# Fitting a minibinder to an ArsR-type helix-turn-helix protein

A phenylalanine near the start of the target chain offered a broad aromatic face in a largely helical site, where nonpolar side chains mingled with lysines and glutamates. The target was an HTH arsR-type domain-containing protein from the DPANN group, and its partner was a 64-residue minibinder. All the structures and effects on binding described here came from computational prediction, not from experiments at the bench.

Target sequence: MVKKEVKIFKALADETRIKVVEFLKDSEKCVCEIIPMTGKSQPAVSQHLRILSEADILGSRKDGTSIYYRVKDKRVLDAIRMLKQD

Starting binder: QNSDSWLDLLLELITKLAELLERLEEDEDMDKDKANEILNKMKEEYKDSPQASKFIEWFQKIMQ

Modelled complex:
């Protein structure tokens, strides 16, 4: 049984977090792009990003004063694609 | 139009599956056999949606 997958599904049980993952599907984005996309406050978005990172769904890197996030677990994108397809 | 219907369906499925996973972690009476029974019932509930059926099957493979 896979404790990692439990954490992944719990992290994805939120509309904002699903939208964040979808926003990052094609490229990494900086936090400055993610916050306006969600329409949520910076503290709320930071918490969402932390939850997704702790589940290993997202990875991050610093580039100067900016933090960039990318999708690390591609299976999550496959799950989204299943529901968007056809 | 339909760009949001996939999100509603995905959130609905994930919410149900997250609840199942929580029971597997916390409920001494919940095991993988009972979880598969729940998942099979869920597949029947969503049998008219190929997308939902594929998602539930994907989840079942992860649970194996």
């Amino acid at each position: 049984m896979v404790k990692k997958e439990v954490k992944i599904f719990k992290a994805l049980a939120d509309e904002t977090r699903i939208k964040v993952v979808e926003f990052l599907k094609d490229s990494e984005k900086c936090v400055c792009e993610i916050i306006p996309m969600t329409g949520k406050s910076q503290p709320a978005v930071s918490q969402h990003l932390r939850i997704l990172s702790e589940a290993d769904i997202l990875g991050s890197r610093k580039d100067g004063t900016s933090i960039y996030y990318r999708v690390k677990d591609k299976r999550v994108l496959d799950a989204i694609r299943m529901l968007k397809q056809d | 139009q339909n760009s949001d219907s996939w999100l509603d369906l995905l959130l609905e499925l994930i919410t149900k599956l997250a609840e199942l996973l929580e029971r597997l972690e916390e409920d001494e009476d919940m095991d993988k056999d009972k979880a598969n029974e729940i998942l099979n019932k869920m597949k029947e509930e969503y049998k008219d949606s190929p997308q939902a059926s594929k998602f539930i099957e994907w989840f079942q493979k992860i649970m194996q």

That phenylalanine, target Phe9, lay against binder Leu17, Leu21, Trp58 and Phe59. Elsewhere, binder Trp6 and Leu10 covered target Ile18, Ile80 and Leu83. The binder's first and third helices supplied the interface. Each mutant was built from, and compared with, the best design so far, which we will call the parent.

## p.Leu11Phe/p.Phe59Tyr

The p.Leu11Phe/p.Phe59Tyr mutant was predicted to bind more weakly than the starting design. In the parent, binder Leu11 on helix 1 rested against target Ala13, Asp14, Glu15 and Ile18, while binder Phe59 on helix 3 met target Phe9. The mutant could not be placed reliably on the target, so its contacts offered no explanation, and neither mutation could be singled out.

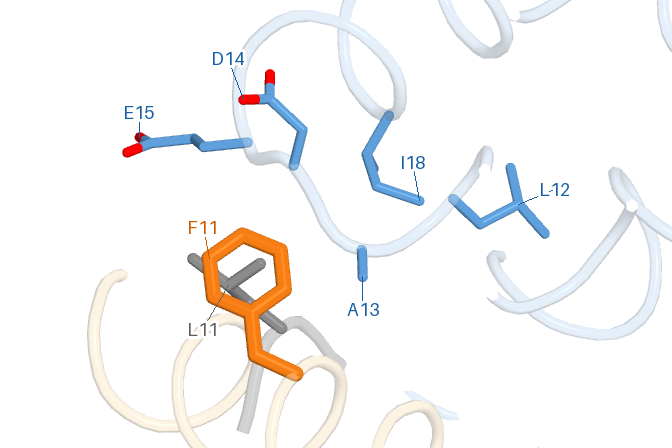
Binder p.Leu11Phe is shown with the old side chain in gray, the new one in orange, and target Leu12, Ala13, Asp14, Glu15 and Ile18 in blue. Dashes in these pictures mark polar contacts in a single prediction; some don't hold up in repeat predictions, and the text doesn't count them.

## p.Ala18Leu/p.Ile62Phe

With p.Ala18Leu/p.Ile62Phe, the design was predicted to bind more tightly, and it became the parent. Binder Ala18 on helix 1 had only grazed target Phe9 and Lys10, whereas leucine settled against both and reached Val6. On helix 3, the new Phe62 kept isoleucine's contact with target Glu5 and added Phe9 and Arg75. Binder Glu22 lost its packing against target Lys10. Larger nonpolar side chains probably enclosed the target's aromatic ring more fully, although the credit could not be divided between them.

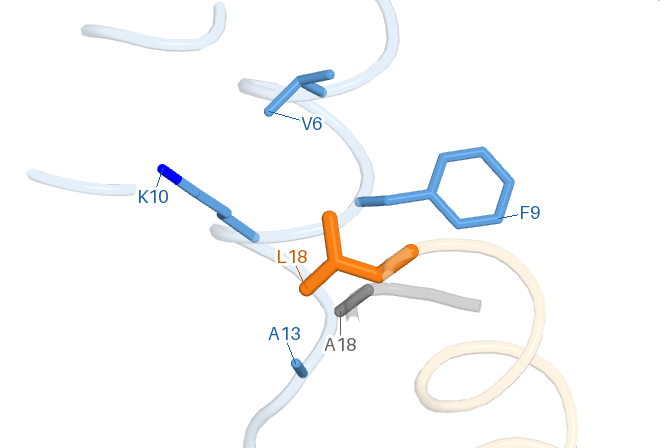
Binder p.Ala18Leu appears beside target Val6, Phe9, Lys10 and Ala13.

## p.Leu7Ile/p.Phe55Tyr

The pair p.Leu7Ile/p.Phe55Tyr gave a mutant predicted to bind far more weakly, and it was dropped. Binder residue 7 on helix 1 still touched target Glu15, Ile18 and Lys19, and binder residue 55 on helix 3 still touched target Ala79 and Leu83. Binder Glu25 even gained a contact with target Lys3. These contacts did not explain the loss. Burying a tyrosine hydroxyl against a nonpolar patch may have been costly, but that mutation was not tested alone.

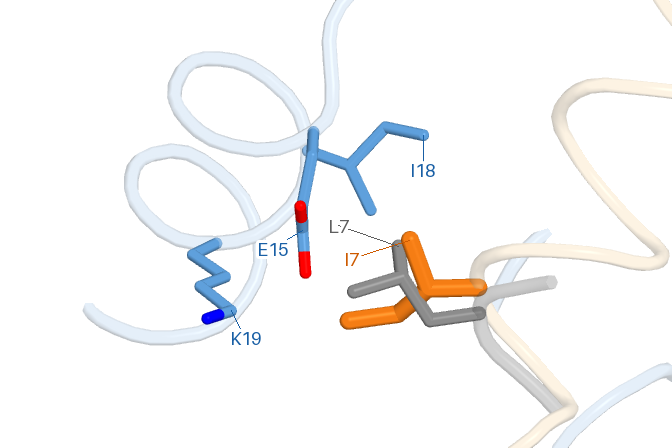
Binder p.Leu7Ile is drawn with target Glu15, Ile18 and Lys19.

## p.Ile14Leu/p.Phe55Trp

Predicted binding was weaker for p.Ile14Leu/p.Phe55Trp, so the parent stayed. On helix 1, binder Leu14 met target Phe9, Leu12 and Ala13, just as isoleucine had. Binder Trp55 remained on target Ala79 and Leu83 and added a hydrogen bond to the Ala79 backbone. Binder Leu13 and Gln51 also made new interactions with target Leu83. However, binder Leu18 left target Val6, and binder Leu21 left target Val2 and Glu5. The pair may have improved the fit at one end of the site at the other's expense.

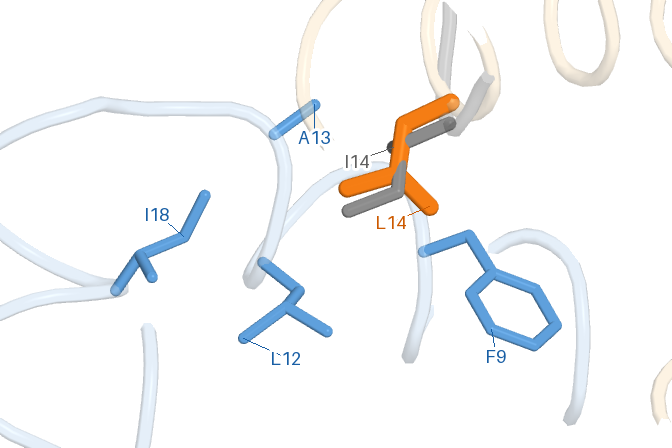
Target Phe9, Leu12, Ala13 and Ile18 accompany binder p.Ile14Leu.

## p.Leu21Arg

The single mutant p.Leu21Arg was predicted to bind far more weakly and was set aside. Binder Leu21, late in helix 1, had nestled among target Val2, Glu5, Val6 and Phe9. Arginine touched only target Met1 and Val6. Other contacts went too: binder Leu17 lost target Phe9, binder Leu18 lost target Val6, and binder Met63 lost target Val2. A long, charged side chain apparently suited this mostly nonpolar patch poorly, despite the glutamate nearby.

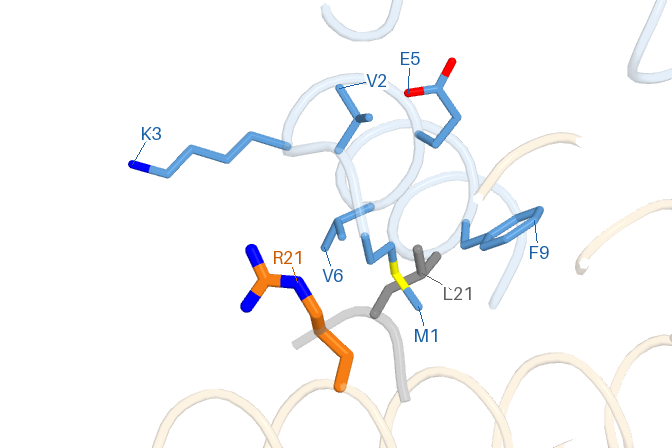
Binder p.Leu21Arg is shown with target Met1, Val2, Lys3, Glu5, Val6 and Phe9.

## p.Leu21Phe

At the same position, p.Leu21Phe weakened predicted binding and was not kept. Of leucine's partners, the ring retained only target Val2. Binder Glu22 lost its salt bridge to target Lys10, although binder Leu13 gained a contact with target Leu83. Being nonpolar was evidently not enough here, and leucine's size and shape probably mattered too.

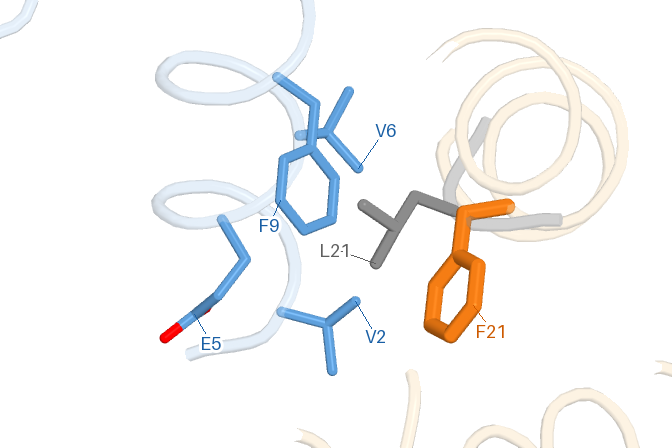
Binder p.Leu21Phe appears with target Val2, Glu5, Val6 and Phe9.

## p.Leu7Pro/p.Ile14Val

Carrying p.Leu7Pro/p.Ile14Val, the binder was expected to bind far more weakly, and the parent was retained. Binder Pro7 scarcely reached target Ile18 and gave up Glu15 and Lys19, while binder Val14 kept all of isoleucine's partners. Target Glu15 also lost binder Leu11 and ended up near the like charge of binder Asp8, and binder Met63 left target Val2. Proline lacks the backbone amide hydrogen used in helical hydrogen bonds, which made it the likelier cause, though the pair could not prove that.

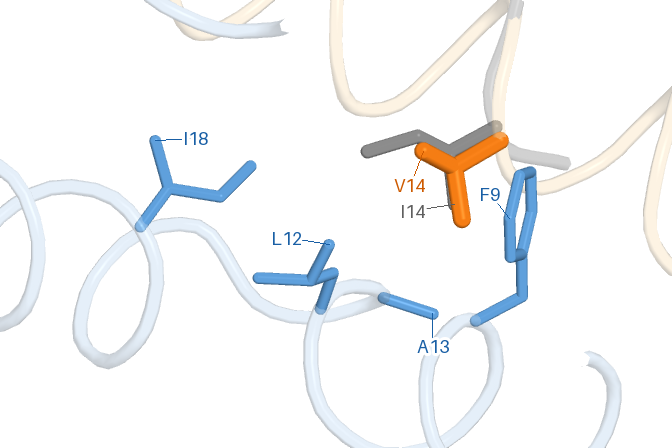
Binder p.Ile14Val is drawn beside target Phe9, Leu12, Ala13 and Ile18.

## p.Leu7Thr/p.Glu57Asp

The p.Leu7Thr/p.Glu57Asp mutant was predicted to bind more weakly and went no further. Binder Thr7 held target Ile18 but no longer reached Glu15 or Lys19, while binder Leu13 picked up target Leu83. Binder residue 57, on helix 3, had no lasting contact with the target in either form. Threonine was plausibly too short and polar to cover the carbon-rich stems of those charged target residues, although aspartate could also have made helix 3 less stable.

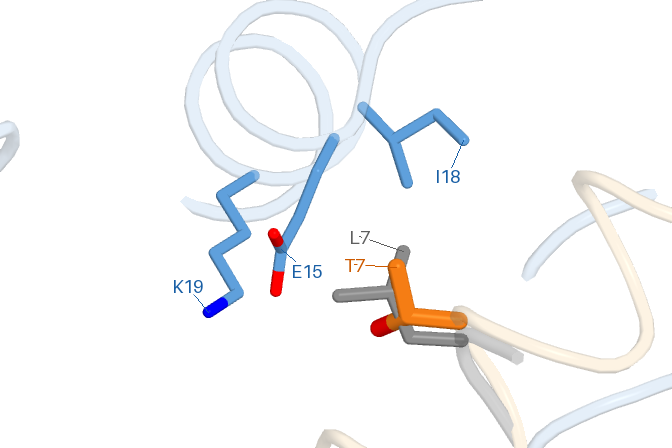
Target Glu15, Ile18 and Lys19 are shown around binder p.Leu7Thr.

## p.Leu11Trp

On its own, p.Leu11Trp made predicted binding much weaker, leaving the parent in place. Tryptophan stayed against target Ala13, Asp14 and Glu15 but lost leucine's contact with target Ile18. Target Glu15 parted from binder Leu7 and sat close to the negative charge of binder Asp8, and binder Met63 lost target Val2. The bulky indole probably could not sit where leucine had, in keeping with the earlier mutant that carried phenylalanine here.

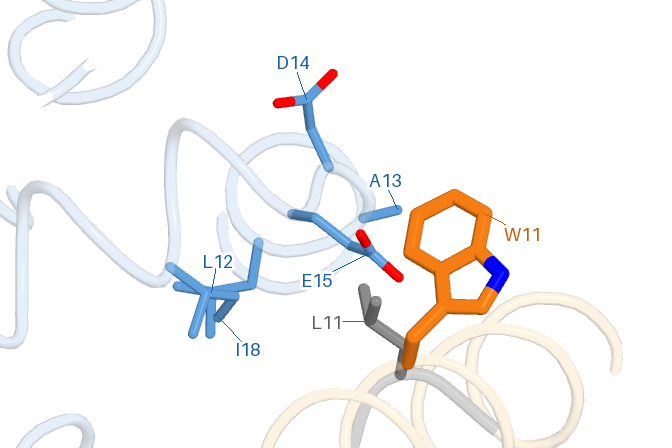
Binder p.Leu11Trp is shown beside target Leu12, Ala13, Asp14, Glu15 and Ile18.

## p.Leu10Tyr/p.Leu21Tyr

With p.Leu10Tyr/p.Leu21Tyr, the design was computed to bind more weakly, and neither mutation was kept. Binder Tyr10 on helix 1 held target Ile18 and Leu83 but traded Ile80 for Leu12, forming a hydrogen bond to that residue's backbone. Binder Tyr21 merely brushed target Val6. Binder Glu22, Glu25 and Met63 gained contacts, but binder Leu7 and Leu11 both lost target Ile18, and Leu11 also lost target Ala13. The new interactions apparently did not repay the lost nonpolar packing.

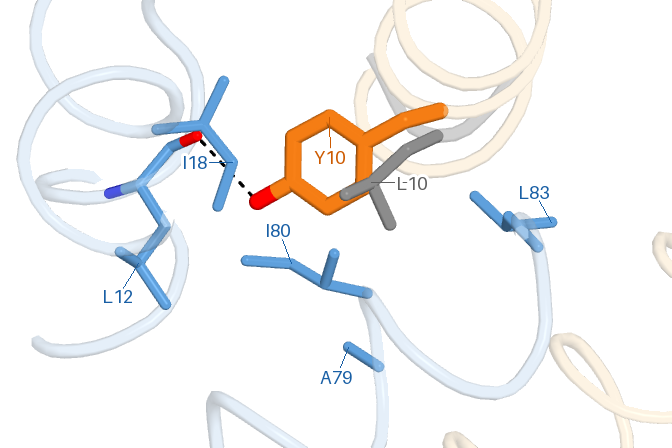
Binder p.Leu10Tyr appears with target Leu12, Ile18, Ala79, Ile80 and Leu83.

## p.Leu17Lys/p.Leu18Met

The combination p.Leu17Lys/p.Leu18Met was predicted to bind far more weakly and was discarded. Binder Leu17 on helix 1 had leaned on target Phe9, but lysine found no stable partner. Binder Met18 kept target Lys10 while losing Val6 and Phe9. Binder Leu21 slipped off target Val2 and Glu5, and binder Glu22 lost its salt bridge, although binder Glu25 reached target Lys3. Both mutated positions had left the target's aromatic ring, so either could have contributed.

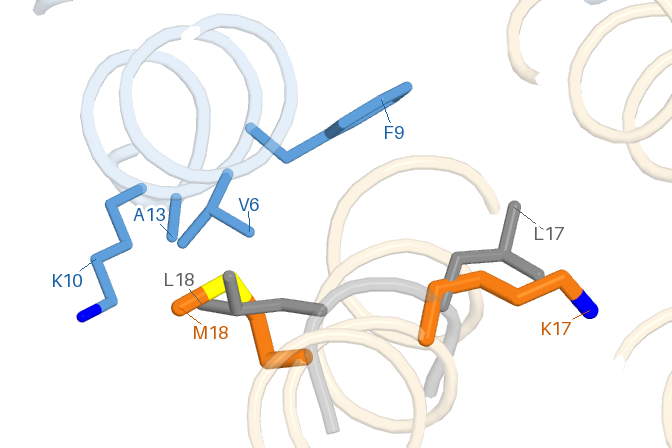
Binder p.Leu17Lys/p.Leu18Met is drawn with target Val6, Phe9, Lys10 and Ala13.

## p.Lys54Arg

The p.Lys54Arg mutant was predicted to bind about as tightly as the parent, which it did not replace. Binder Lys54 on helix 3 had only skimmed target Met82 and Gln85. Arginine lay against both, with hydrogen bonds to Gln85 and the Met82 backbone. Meanwhile, binder Trp6 lost target Glu22, and binder Glu25 gained target Lys3. In this setting, extra hydrogen bonds brought no clear net benefit.

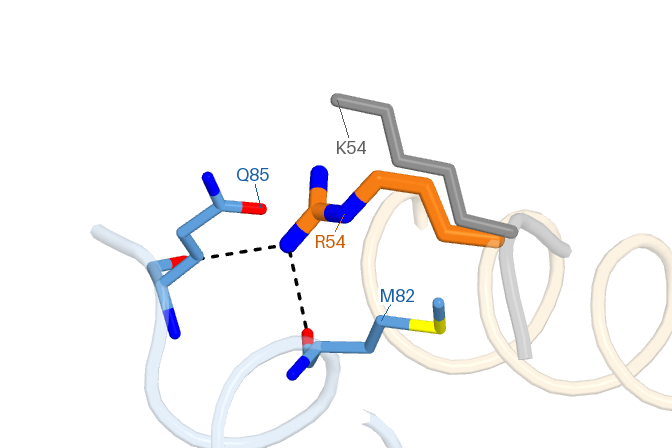
Binder p.Lys54Arg is shown next to target Met82 and Gln85.

## p.Leu10Met

After p.Leu10Met, the binder was predicted to bind more tightly, and this mutant became the parent. Methionine touched the same target residues as leucine: Ile18, Ile80 and Leu83. The new contacts arose on helix 3, where binder Trp58 formed a hydrogen bond to the backbone of target Arg75 and binder Met63 reached target Glu5. A flexible, unbranched side chain may have let the binder seat itself better than leucine or a rigid tyrosine allowed.

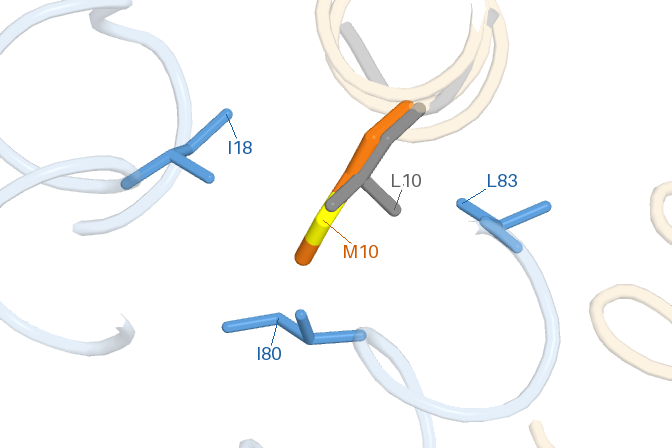
Target Ile18, Ile80 and Leu83 appear with binder p.Leu10Met.

## p.Ile14Val/p.Lys54Arg

Together, p.Ile14Val/p.Lys54Arg tightened predicted binding, and both were carried forward. The smaller binder Val14 preserved the contacts with target Phe9, Leu12 and Ala13. Binder Lys54 had touched only target Met82 in this parent, whereas arginine lay against Met82 and Gln85, hydrogen bonding to both backbones and to the Gln85 side chain. Arginine alone had made little difference before, so the gain might have come from valine, from the pairing, or from the presence of binder Met10. The result also strengthened the case against proline in the earlier valine mutant.

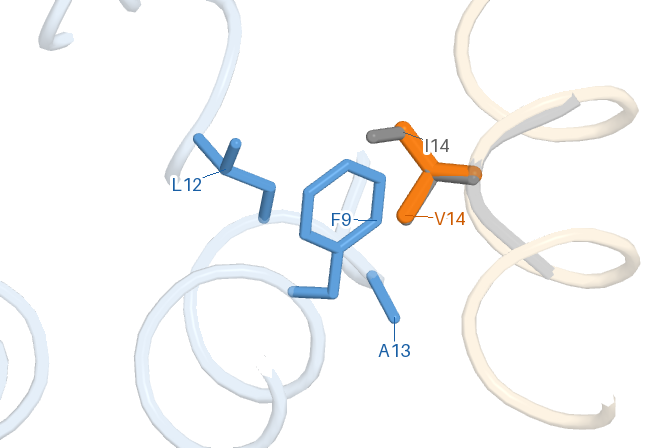
Binder p.Ile14Val is shown with target Phe9, Leu12 and Ala13.

## p.Lys32Leu/p.Glu37Lys

The mutations p.Lys32Leu/p.Glu37Lys left predicted binding essentially unchanged and were not adopted. Both lay on binder helix 2, where neither original residue had engaged the target consistently. Binder Leu32 now reached target Met1, while binder Lys37 still had no steady partner. A contact at the very tip of the target chain probably counted for little.

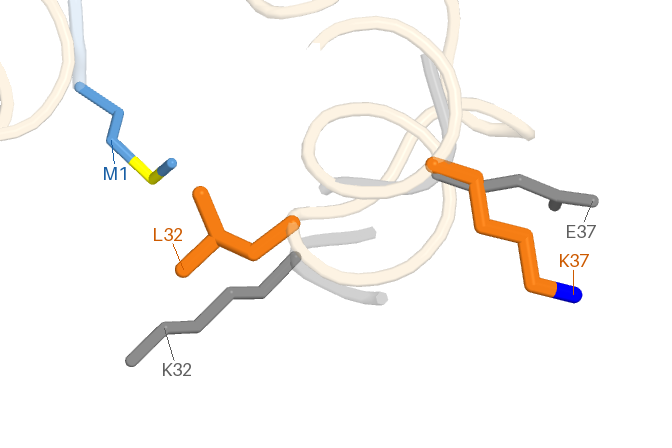
Binder p.Lys32Leu/p.Glu37Lys is drawn with target Met1.

## p.Leu7Ile/p.Met63Ile

For p.Leu7Ile/p.Met63Ile, predicted binding was about the same, and the parent stood. Binder Ile7 kept leucine's contacts with target Glu15, Ile18 and Lys19. Binder Ile63, at the end of helix 3, lost methionine's contact with target Glu5, while binder Leu21 gained target Val6. Isoleucine thus seemed tolerable at position 7, pointing toward p.Phe55Tyr as the source of the earlier large loss, although the parents differed.

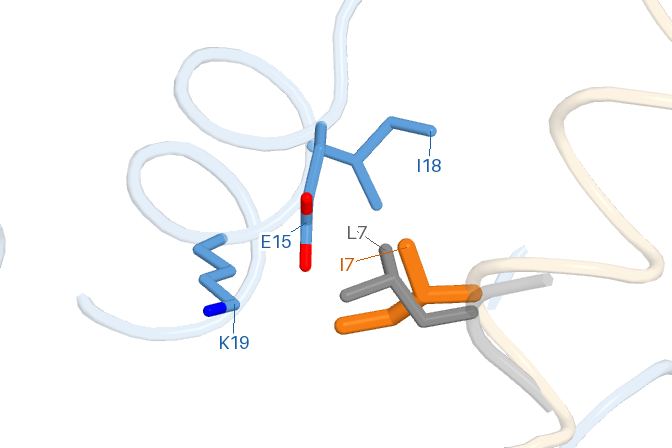
Binder p.Leu7Ile appears alongside target Glu15, Ile18 and Lys19.

## What the target asked of a binder

The best design carried p.Leu10Met/p.Ile14Val/p.Ala18Leu/p.Lys54Arg/p.Ile62Phe. It was predicted to bind far more tightly than the starting design, with a confidently modelled interface.

Final binder: QNSDSWLDLMLELVTKLLELLERLEEDEDMDKDKANEILNKMKEEYKDSPQASRFIEWFQKFMQ

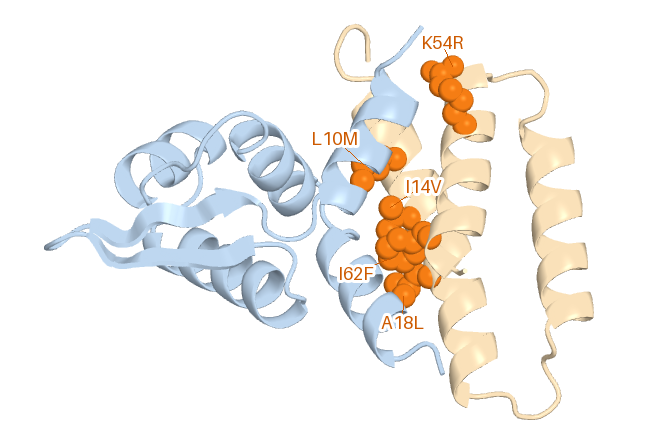
The whole final complex is shown with the target in pale blue, the binder in pale orange, and side chains that differ from the start as orange spheres.

The predictions favored a nonpolar enclosure for target Phe9, built from binder Val14, leucines at 17, 18 and 21, and the aromatic Trp58, Phe59 and Phe62. Across target Ile18, Ala79, Ile80 and Leu83, they favored a surface with methionine at binder position 10, leucine at 11, and leucine or isoleucine at 7, alongside the retained Trp6, Leu9 and Phe55. Polar links completed the interface, joining binder Glu22 to target Lys10 and binder Arg54 to target Met82 and Gln85.

They disfavored aromatic rings at binder positions 11 and 21, and arginine at 21. With less certainty, because these mutations came in pairs, they also argued against proline or threonine at 7, tyrosine at 10, lysine at 17, and tyrosine or tryptophan at 55. Overall, the predictions favored closely fitted nonpolar side chains across both patches, with hydrogen bonds added only where that packing survived.